The target is a bacterial toxin, or possibly one domain of it.

Target sequence: MSEFDWNDEKNLFLEKTRGIGFEDVVFHIHNGDVLDVIRHPDKDRYPNQNIIILNVEGYVYLVPYVKEKGTRFLKTIIPSRKATREYLA

Starting minibinder sequence: MKEEMKKLQAKLFAIMESFLAEQAKKGSPTKADKLALRAMYQLFKAIKAYLEEGGSIEPIKEKLKALIKVFEENPEYVDEEALKELKAYYELLN

Co-folded model of the target and the binder:
């Protein structure tokens, strides 16, 4: 099983402002709610980032991450109306 | 000390895998579920930092104490023998 990591201050910020943190991401990944994994489309700004396309109770979140020695470092959690329409419509 | 912390990390990883597998059967996580996972990840990261960078054992001791309290308050999250092992590691660090 691949392990995860994240910035603790970012996690608290996301939880406080959005009600969703990286623990939620881990739970939903293990619950089988990953719809897709893509390479970040902005290859100039984020050449080594991938994005988990995650279904969280009927709404899609984008979870950019980098992989380092078997660890997936989660960068942020982005709600996506476009991805919700594309993956769950 | 490093050898013992490697063993603790492996035990913790097994606990975390079992915990997540059980939670996958239950749908959306509760607040208690999320706080338990946070406590496990905080300890896991403290051990990893110690093994990779060295330094004080004190962050491991603090995070292990916090995790034991979470499991004592939520005994369904971990089997009794695994909790006994965690407590034995805490004794070792004192």
């Amino acid at each position: 099983m691949s392990e995860f990591d994240w910035n603790d201050e970012k996690n608290l910020f996301l939880e406080k402002t959005r009600g969703i943190g990286f623990e939620d991401v881990v739970f939903h990944i293990h619950n089988g709610d990953v719809l897709d994994v893509i390479r970040h489309p902005d290859k100039d700004r984020y050449p080594n980032q991938n994005i988990i396309i995650l279904n969280v109770e009927g709404y899609v979140y984008l979870v950019p991450y980098v992989k380092e020695k078997g660890t997936r470092f989660l960068k942020t959690i982005i709600p996506s109306r476009k991805a919700t329409r594309e993956y769950l419509a | 000390m490093k050898e013992e912390m490697k063993k603790l990390q492996a035990k913790l990883f097994a606990i975390m895998e079992s915990f997540l597998a059980e939670q996958a059967k239950k749908g959306s996580p509760t607040k208690a579920d999320k706080l338990a996972l946070r406590a496990m990840y905080q300890l896991f990261k403290a051990i990893k930092a110690y093994l990779e960078e060295g330094g004080s054992i004190e962050p491991i001791k603090e995070k292990l104490k916090a995790l034991i309290k979470v499991f004592e308050e939520n005994p369904e999250y971990v089997d009794e023998e695994a909790l006994k092992e965690l407590k034995a590691y805490y004794e070792l660090l004192n």

All structures and effects on binding described here come from computational prediction rather than measurement.

The first design alters the starting binder, which serves as the reference, by E17->Y + L20->H + L37->Y + Q42->R, and computed binding falls sharply. In the reference, L20 of helix 1 and L37 of helix 2 both rest against target V26 and F27, Q42 hydrogen-bonds to target D8, and E17 is peripheral. The variant cannot be placed reliably on the target. Losing two leucines from one hydrophobic patch is a plausible cause, although the substitutions cannot be separated.

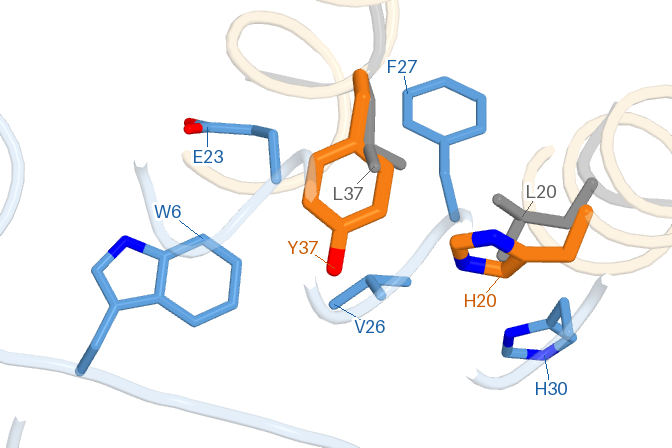
L37->Y and L20->H, overlaid on the reference pose near target V26, F27 and H30, with old side chains in gray, new ones in orange and target residues in blue. Dashes in these pictures mark polar contacts in a single prediction; the discussion ignores those that don't recur across predictions.

F44->M, in helix 2, is predicted to improve binding. The phenylalanine lies against target E3, whereas the methionine only grazes target S2. A flexible chain may suit this polar edge better than a rigid ring, but the contacts offer no clear explanation. This design becomes the reference.

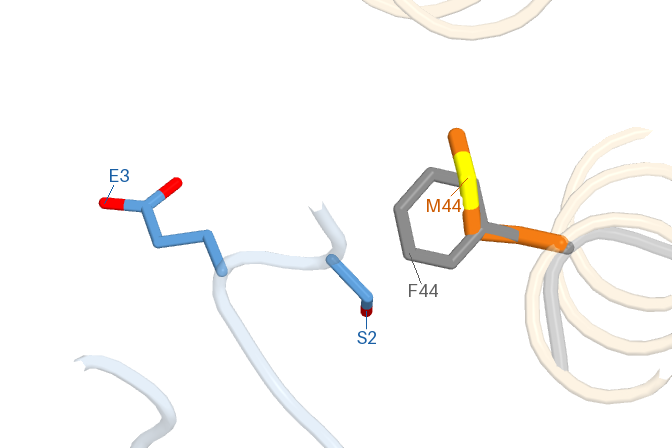
F44->M beside target S2 and E3.

With F13->P + S28->K, computed binding is essentially unchanged. In the loop between helices 1 and 2, K28 replaces the serine's hydrogen bond to target E57 with a salt bridge, and P13 sits closer against target M1 than the phenylalanine does. Binder K34, however, loses its packing with target E23. Gains and losses may cancel, and neither substitution is retained.

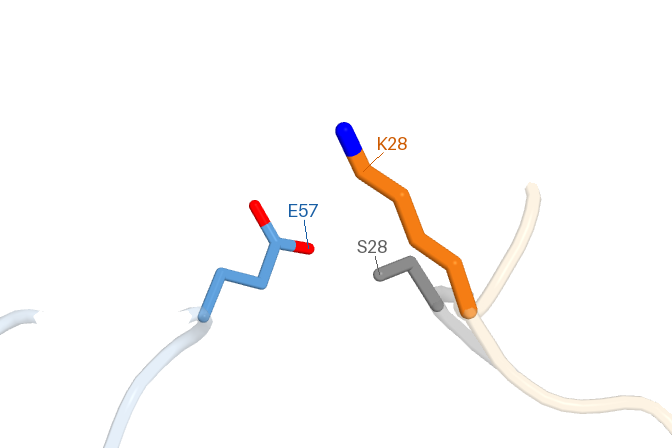
S28->K beside target E57.

A24->V + L37->Y is predicted to impair binding severely. V24, in helix 1, has less contact with target N31 than the alanine. Y37 still meets target V26 and F27 and adds a hydrogen bond to target H30, but leaves target E23. Binder L20 and K34 also lose packing, suggesting that the larger side chains hinder the fit of their neighbours.

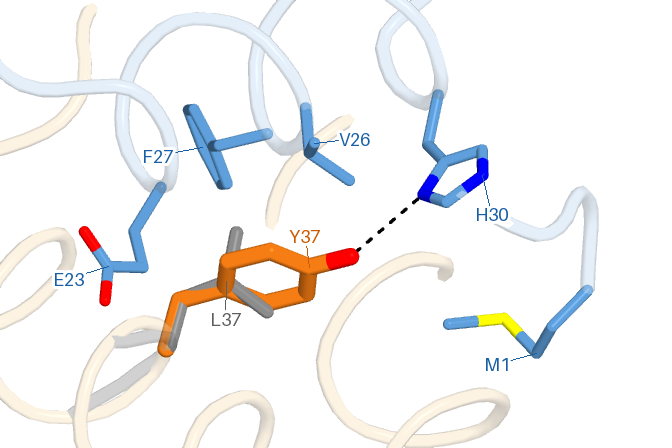
L37->Y near target E23, V26, F27 and H30, with the old binder overlaid on the new pose.

Computed binding also goes down with A24->L alone. Leucine lies against target N31 just as alanine does, so no lost contact accounts for the result. A reasonable inference is that a large hydrophobic group is poorly accommodated beside this polar amide.

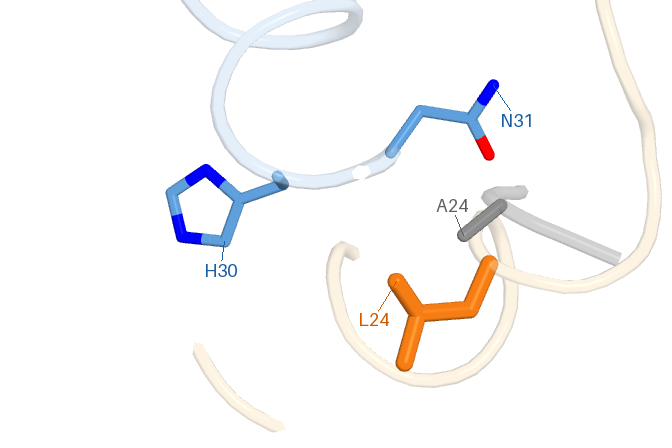
A24->L near target H30 and N31.

The design F13->Y + E17->K + L20->D + P29->L brings a large drop in computed binding. K17 removes a like-charge pairing with target E3, L29 reaches target D24 as well as F27, and Y13 remains marginal. D20, however, trades the leucine's packing on target V26, F27 and H30 for a hydrogen bond to H30, while binder F19 and D33 lose touch with target F27. A carboxylate on this hydrophobic surface is the likeliest liability.

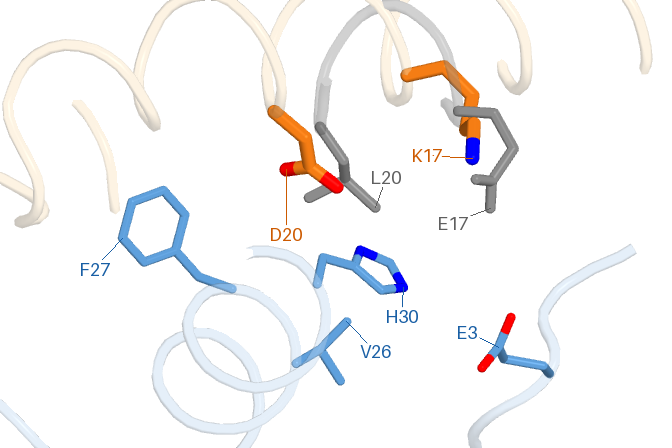
L20->D and E17->K with target E3, V26, F27 and H30.

F19->M + K34->L is predicted to weaken binding. Both original side chains contact target F27, and neither replacement does. L34, in helix 2, stays beside target E23 and D24 but cannot form the lysine's salt bridge to D24. Binder L20 and D33 also come away from target F27, so the loss may reflect both the missing charge and a more exposed ring.

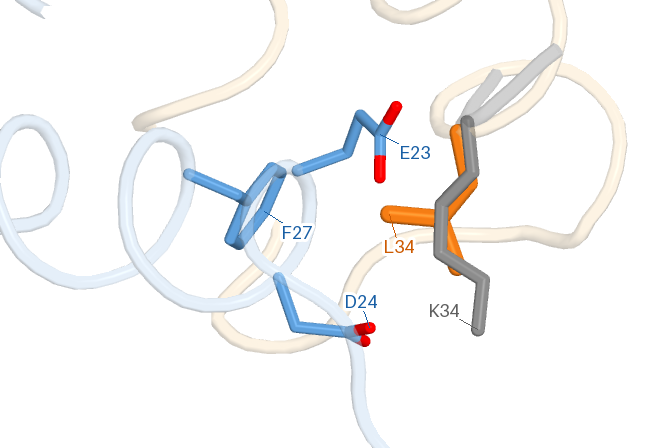
K34->L with target E23, D24 and F27.

Under L20->Y + Q42->R + M44->Y + A82->V, computed binding goes down steeply. Y20 keeps target V26 and H30 and reaches M1, but gives up F27. Despite its complementary charge, R42 makes no lasting contact, and the glutamine's hydrogen bond to target D8 disappears. Y44 only brushes target E3, and V82 lies outside the interface. Positions 20 and 42 are the more evident suspects.

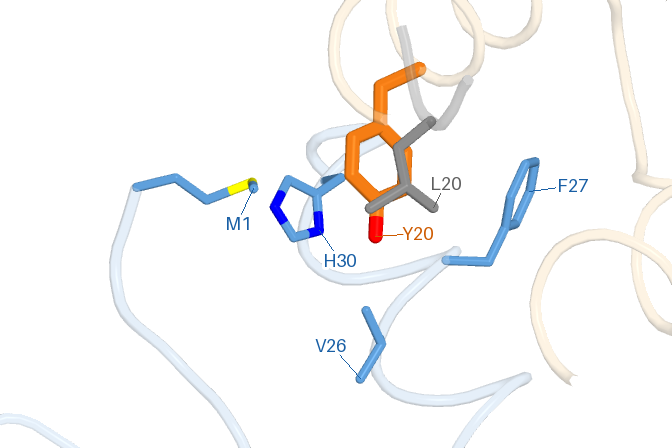
L20->Y among target M1, V26, F27 and H30.

A24->S + G27->H + L37->Y + K45->A is predicted to impair binding. In helix 2, A45 forfeits the lysine's salt bridges to target D5 and D8 and its hydrogen bond to the backbone of target W6. Y37 turns from target E23 and V26 towards H30, while S24 and H27 offer little or no contact. The binder shifts, and new bonds from its K34 to target H28 and E57 apparently fail to compensate.

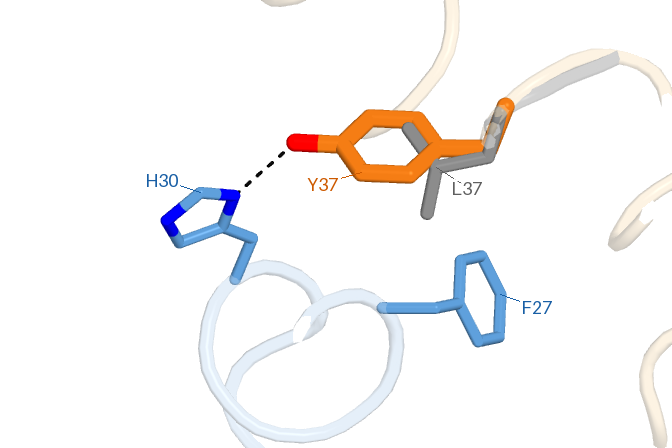
L37->Y beside target F27 and H30, with the old binder overlaid on the new pose.

The single substitution K34->Q lowers computed binding. Glutamine hydrogen-bonds to target D24, but the salt bridge is gone, as is the packing against target E23 and F27. Lysine probably suits this site because it combines a long aliphatic stem with a positive tip, and a neutral amide replaces neither fully.

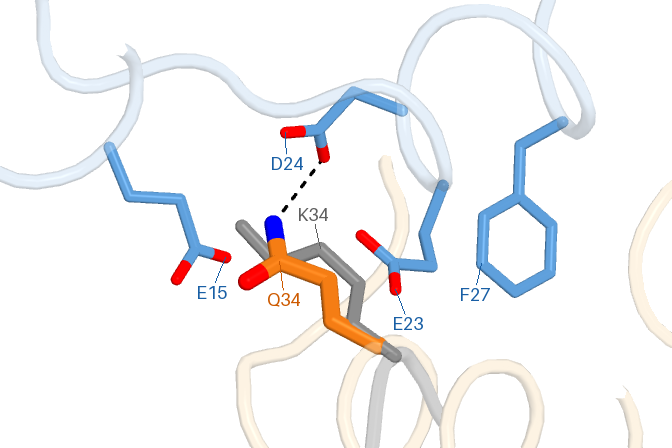
K34->Q with target E15, E23, D24 and F27.

For L37->Y + Y41->T, the predicted impairment is large. Y37 here preserves the leucine's contacts with target E23, V26 and F27. One turn along helix 2, the short T41 scarcely reaches target W6, against which the tyrosine ring rests. Lost aromatic packing may contribute, but every design containing Y37 has fared poorly, so T41 cannot be blamed alone.

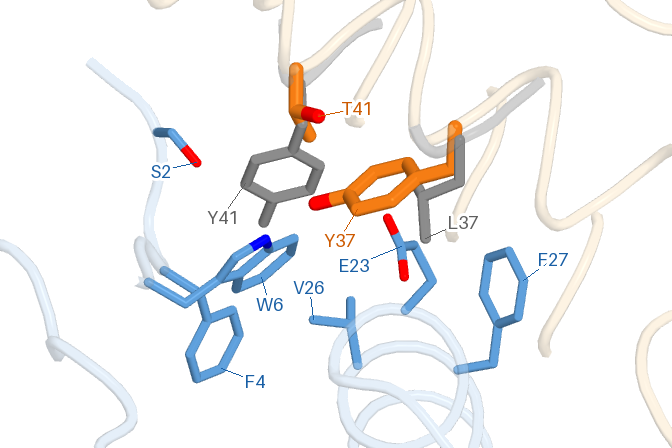
L37->Y and Y41->T with target F4, W6, E23, V26 and F27.

Computed binding declines markedly with E17->R + F19->H + Q42->V + K48->H. R17 ends the like-charge pairing with target E3 without gaining a partner, H19 remains against target F27, and H48 meets target M1. V42 cannot hydrogen-bond to target D8 as glutamine does. That loss, or the more polar ring at position 19, could underlie the decline.

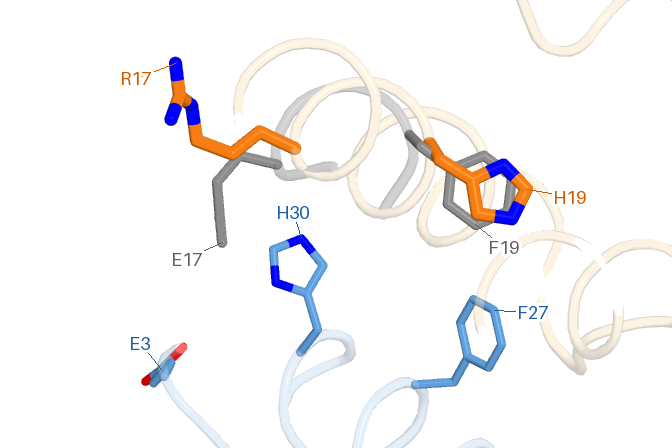
F19->H and E17->R near target E3, F27 and H30.

Q9->N + F13->L + R38->D + K45->Y is predicted to impair binding greatly, and no reliable bound arrangement emerges. Positions 9 and 13 contribute little in the reference. By contrast, R38 forms salt bridges with target E15 and E23, and K45 with target D5 and D8. Removing both positive charges and presenting an aspartate to this acidic surface probably turns attraction into repulsion.

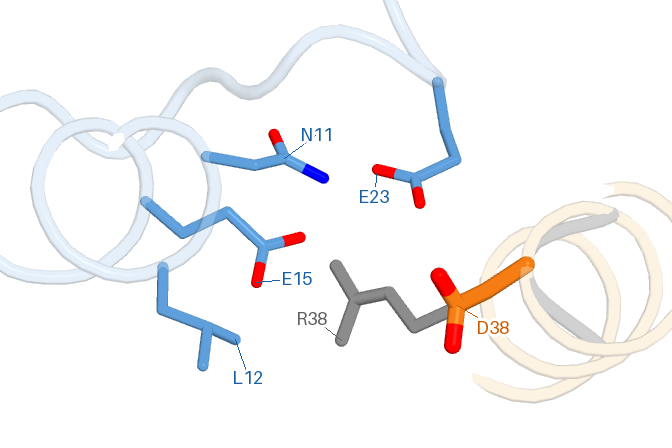
R38->D, overlaid on the reference pose, near target N11, L12, E15 and E23.

D33->E leaves computed binding about where it was. Either acid, early in helix 2, lies against target F27. Binder S28 gains a hydrogen bond to target H28, while binder Q23 and K34 lose contact with target F27. Lengthening the side chain seems only to redistribute contacts, and the reference stands.

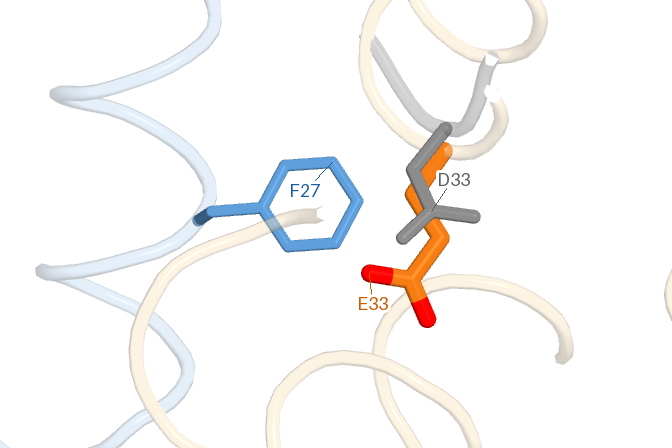
D33->E beside target F27.

F13->P + D33->I is predicted to improve binding. I33 presents a hydrocarbon surface to target F27 in place of a carboxylate, while P13 makes no persistent contact. The binder's loop gains backbone hydrogen bonds from K25 to target N31 and from S28 to target E57, although helix 1 loses some packing on target V26 and F27. Isoleucine is the more natural explanation, but proline could also act by reshaping helix 1. Both substitutions enter the reference.

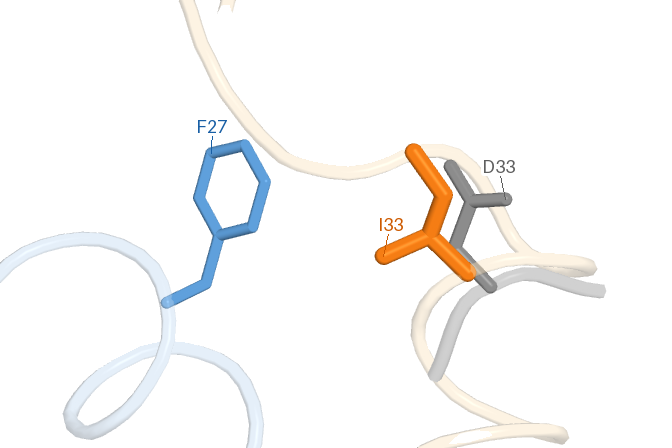
D33->I beside target F27.

With A24->T + P29->Y + L37->R + K45->Y, computed binding drops heavily, and the binder finds no dependable placement. In the reference, the compact P29 fits against target D24, F27 and H28, L37 meets target E23, and K45 pairs with target D5 and D8. Added bulk around target F27, a charge at position 37 and the loss of the lysine could each be responsible.

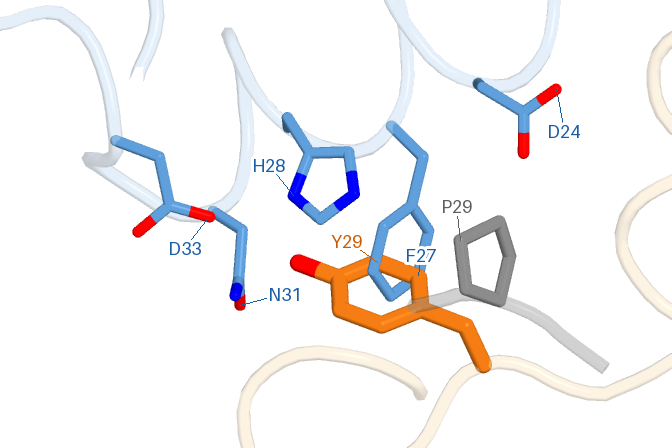
P29->Y, overlaid on the reference pose, near target D24, F27, H28 and N31.

Computed binding goes up with S28->K + L37->I + G55->A + A82->S. K28 lies against target E57 in place of the serine's hydrogen bonds, and I37 contacts target V26 as well as E23. Binder L20 regains target V26 and A24 settles against target F27 and H30, though L20 and P29 shed other contacts. A55 and S82 are away from the target. A better fit around V26 may explain the gain, but no substitution is isolated, and all four are carried forward.

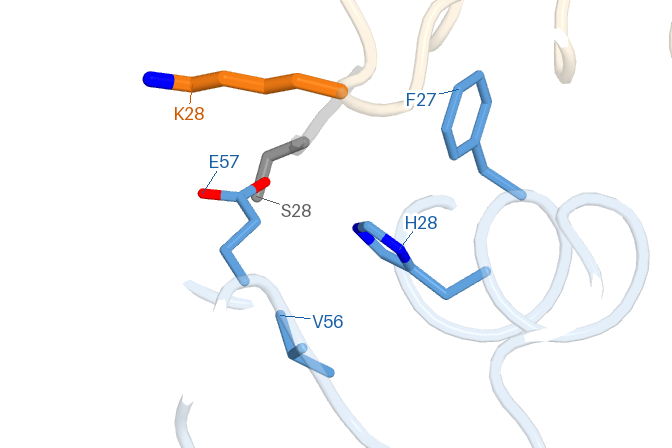
S28->K with target F27, H28, V56 and E57.

I37->V is predicted to impair binding. Valine still contacts target E23 and V26, but binder A24 loses its packing on target F27, while P29 regains target H28. Since valine is one carbon shorter than isoleucine, it may fill the site less completely. Isoleucine is retained.

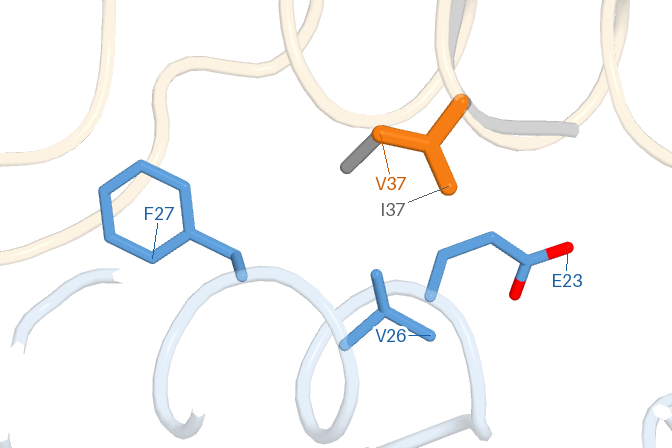
I37->V with target E23, V26 and F27.

The best design overall therefore carries F13->P + S28->K + D33->I + L37->I + F44->M + G55->A + A82->S. Its predicted binding is far better than that of the starting binder, and its interface is modelled with confidence.

Final sequence: MKEEMKKLQAKLPAIMESFLAEQAKKGKPTKAIKLAIRAMYQLMKAIKAYLEEGASIEPIKEKLKALIKVFEENPEYVDEESLKELKAYYELLN

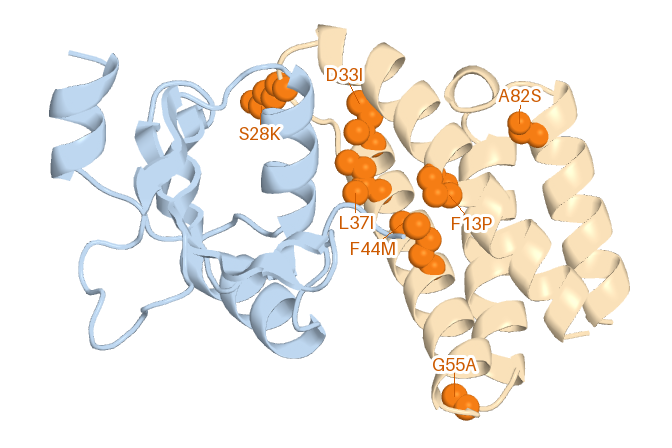
The final complex, with the target in pale blue, the binder in pale orange and side chains that differ from the start as orange spheres.

The predictions favor a binder that covers the target's V26, F27 and H30 with closely fitting nonpolar side chains. On the binder, this means leucine at 20, a small alanine at 24, proline at 29, and isoleucine at 33 and 37. The aromatic Y41 extends this surface to target F4 and W6. Size appears to matter as much as hydrophobicity: leucine at 24 and valine at 37 each lower computed binding on their own.

Around this patch, the predictions favor long, positively charged side chains facing the target's acids, with K34 at target D24, R38 at target E15 and E23, and K45 at target D5 and D8. Binder Q42 adds a hydrogen bond to target D8, and K28 lies beside target E57. At the edge of the interface, methionine is preferred to phenylalanine at 44.

The changes to avoid are neutralizing or reversing the charges at 34, 38 and 45, putting tyrosine or a charged group at 20 or 37, enlarging 24, shortening 41 and replacing Q42. Of these, only the cases at 24 and 34 rest on single substitutions; the others are inferred from designs in which several positions change together.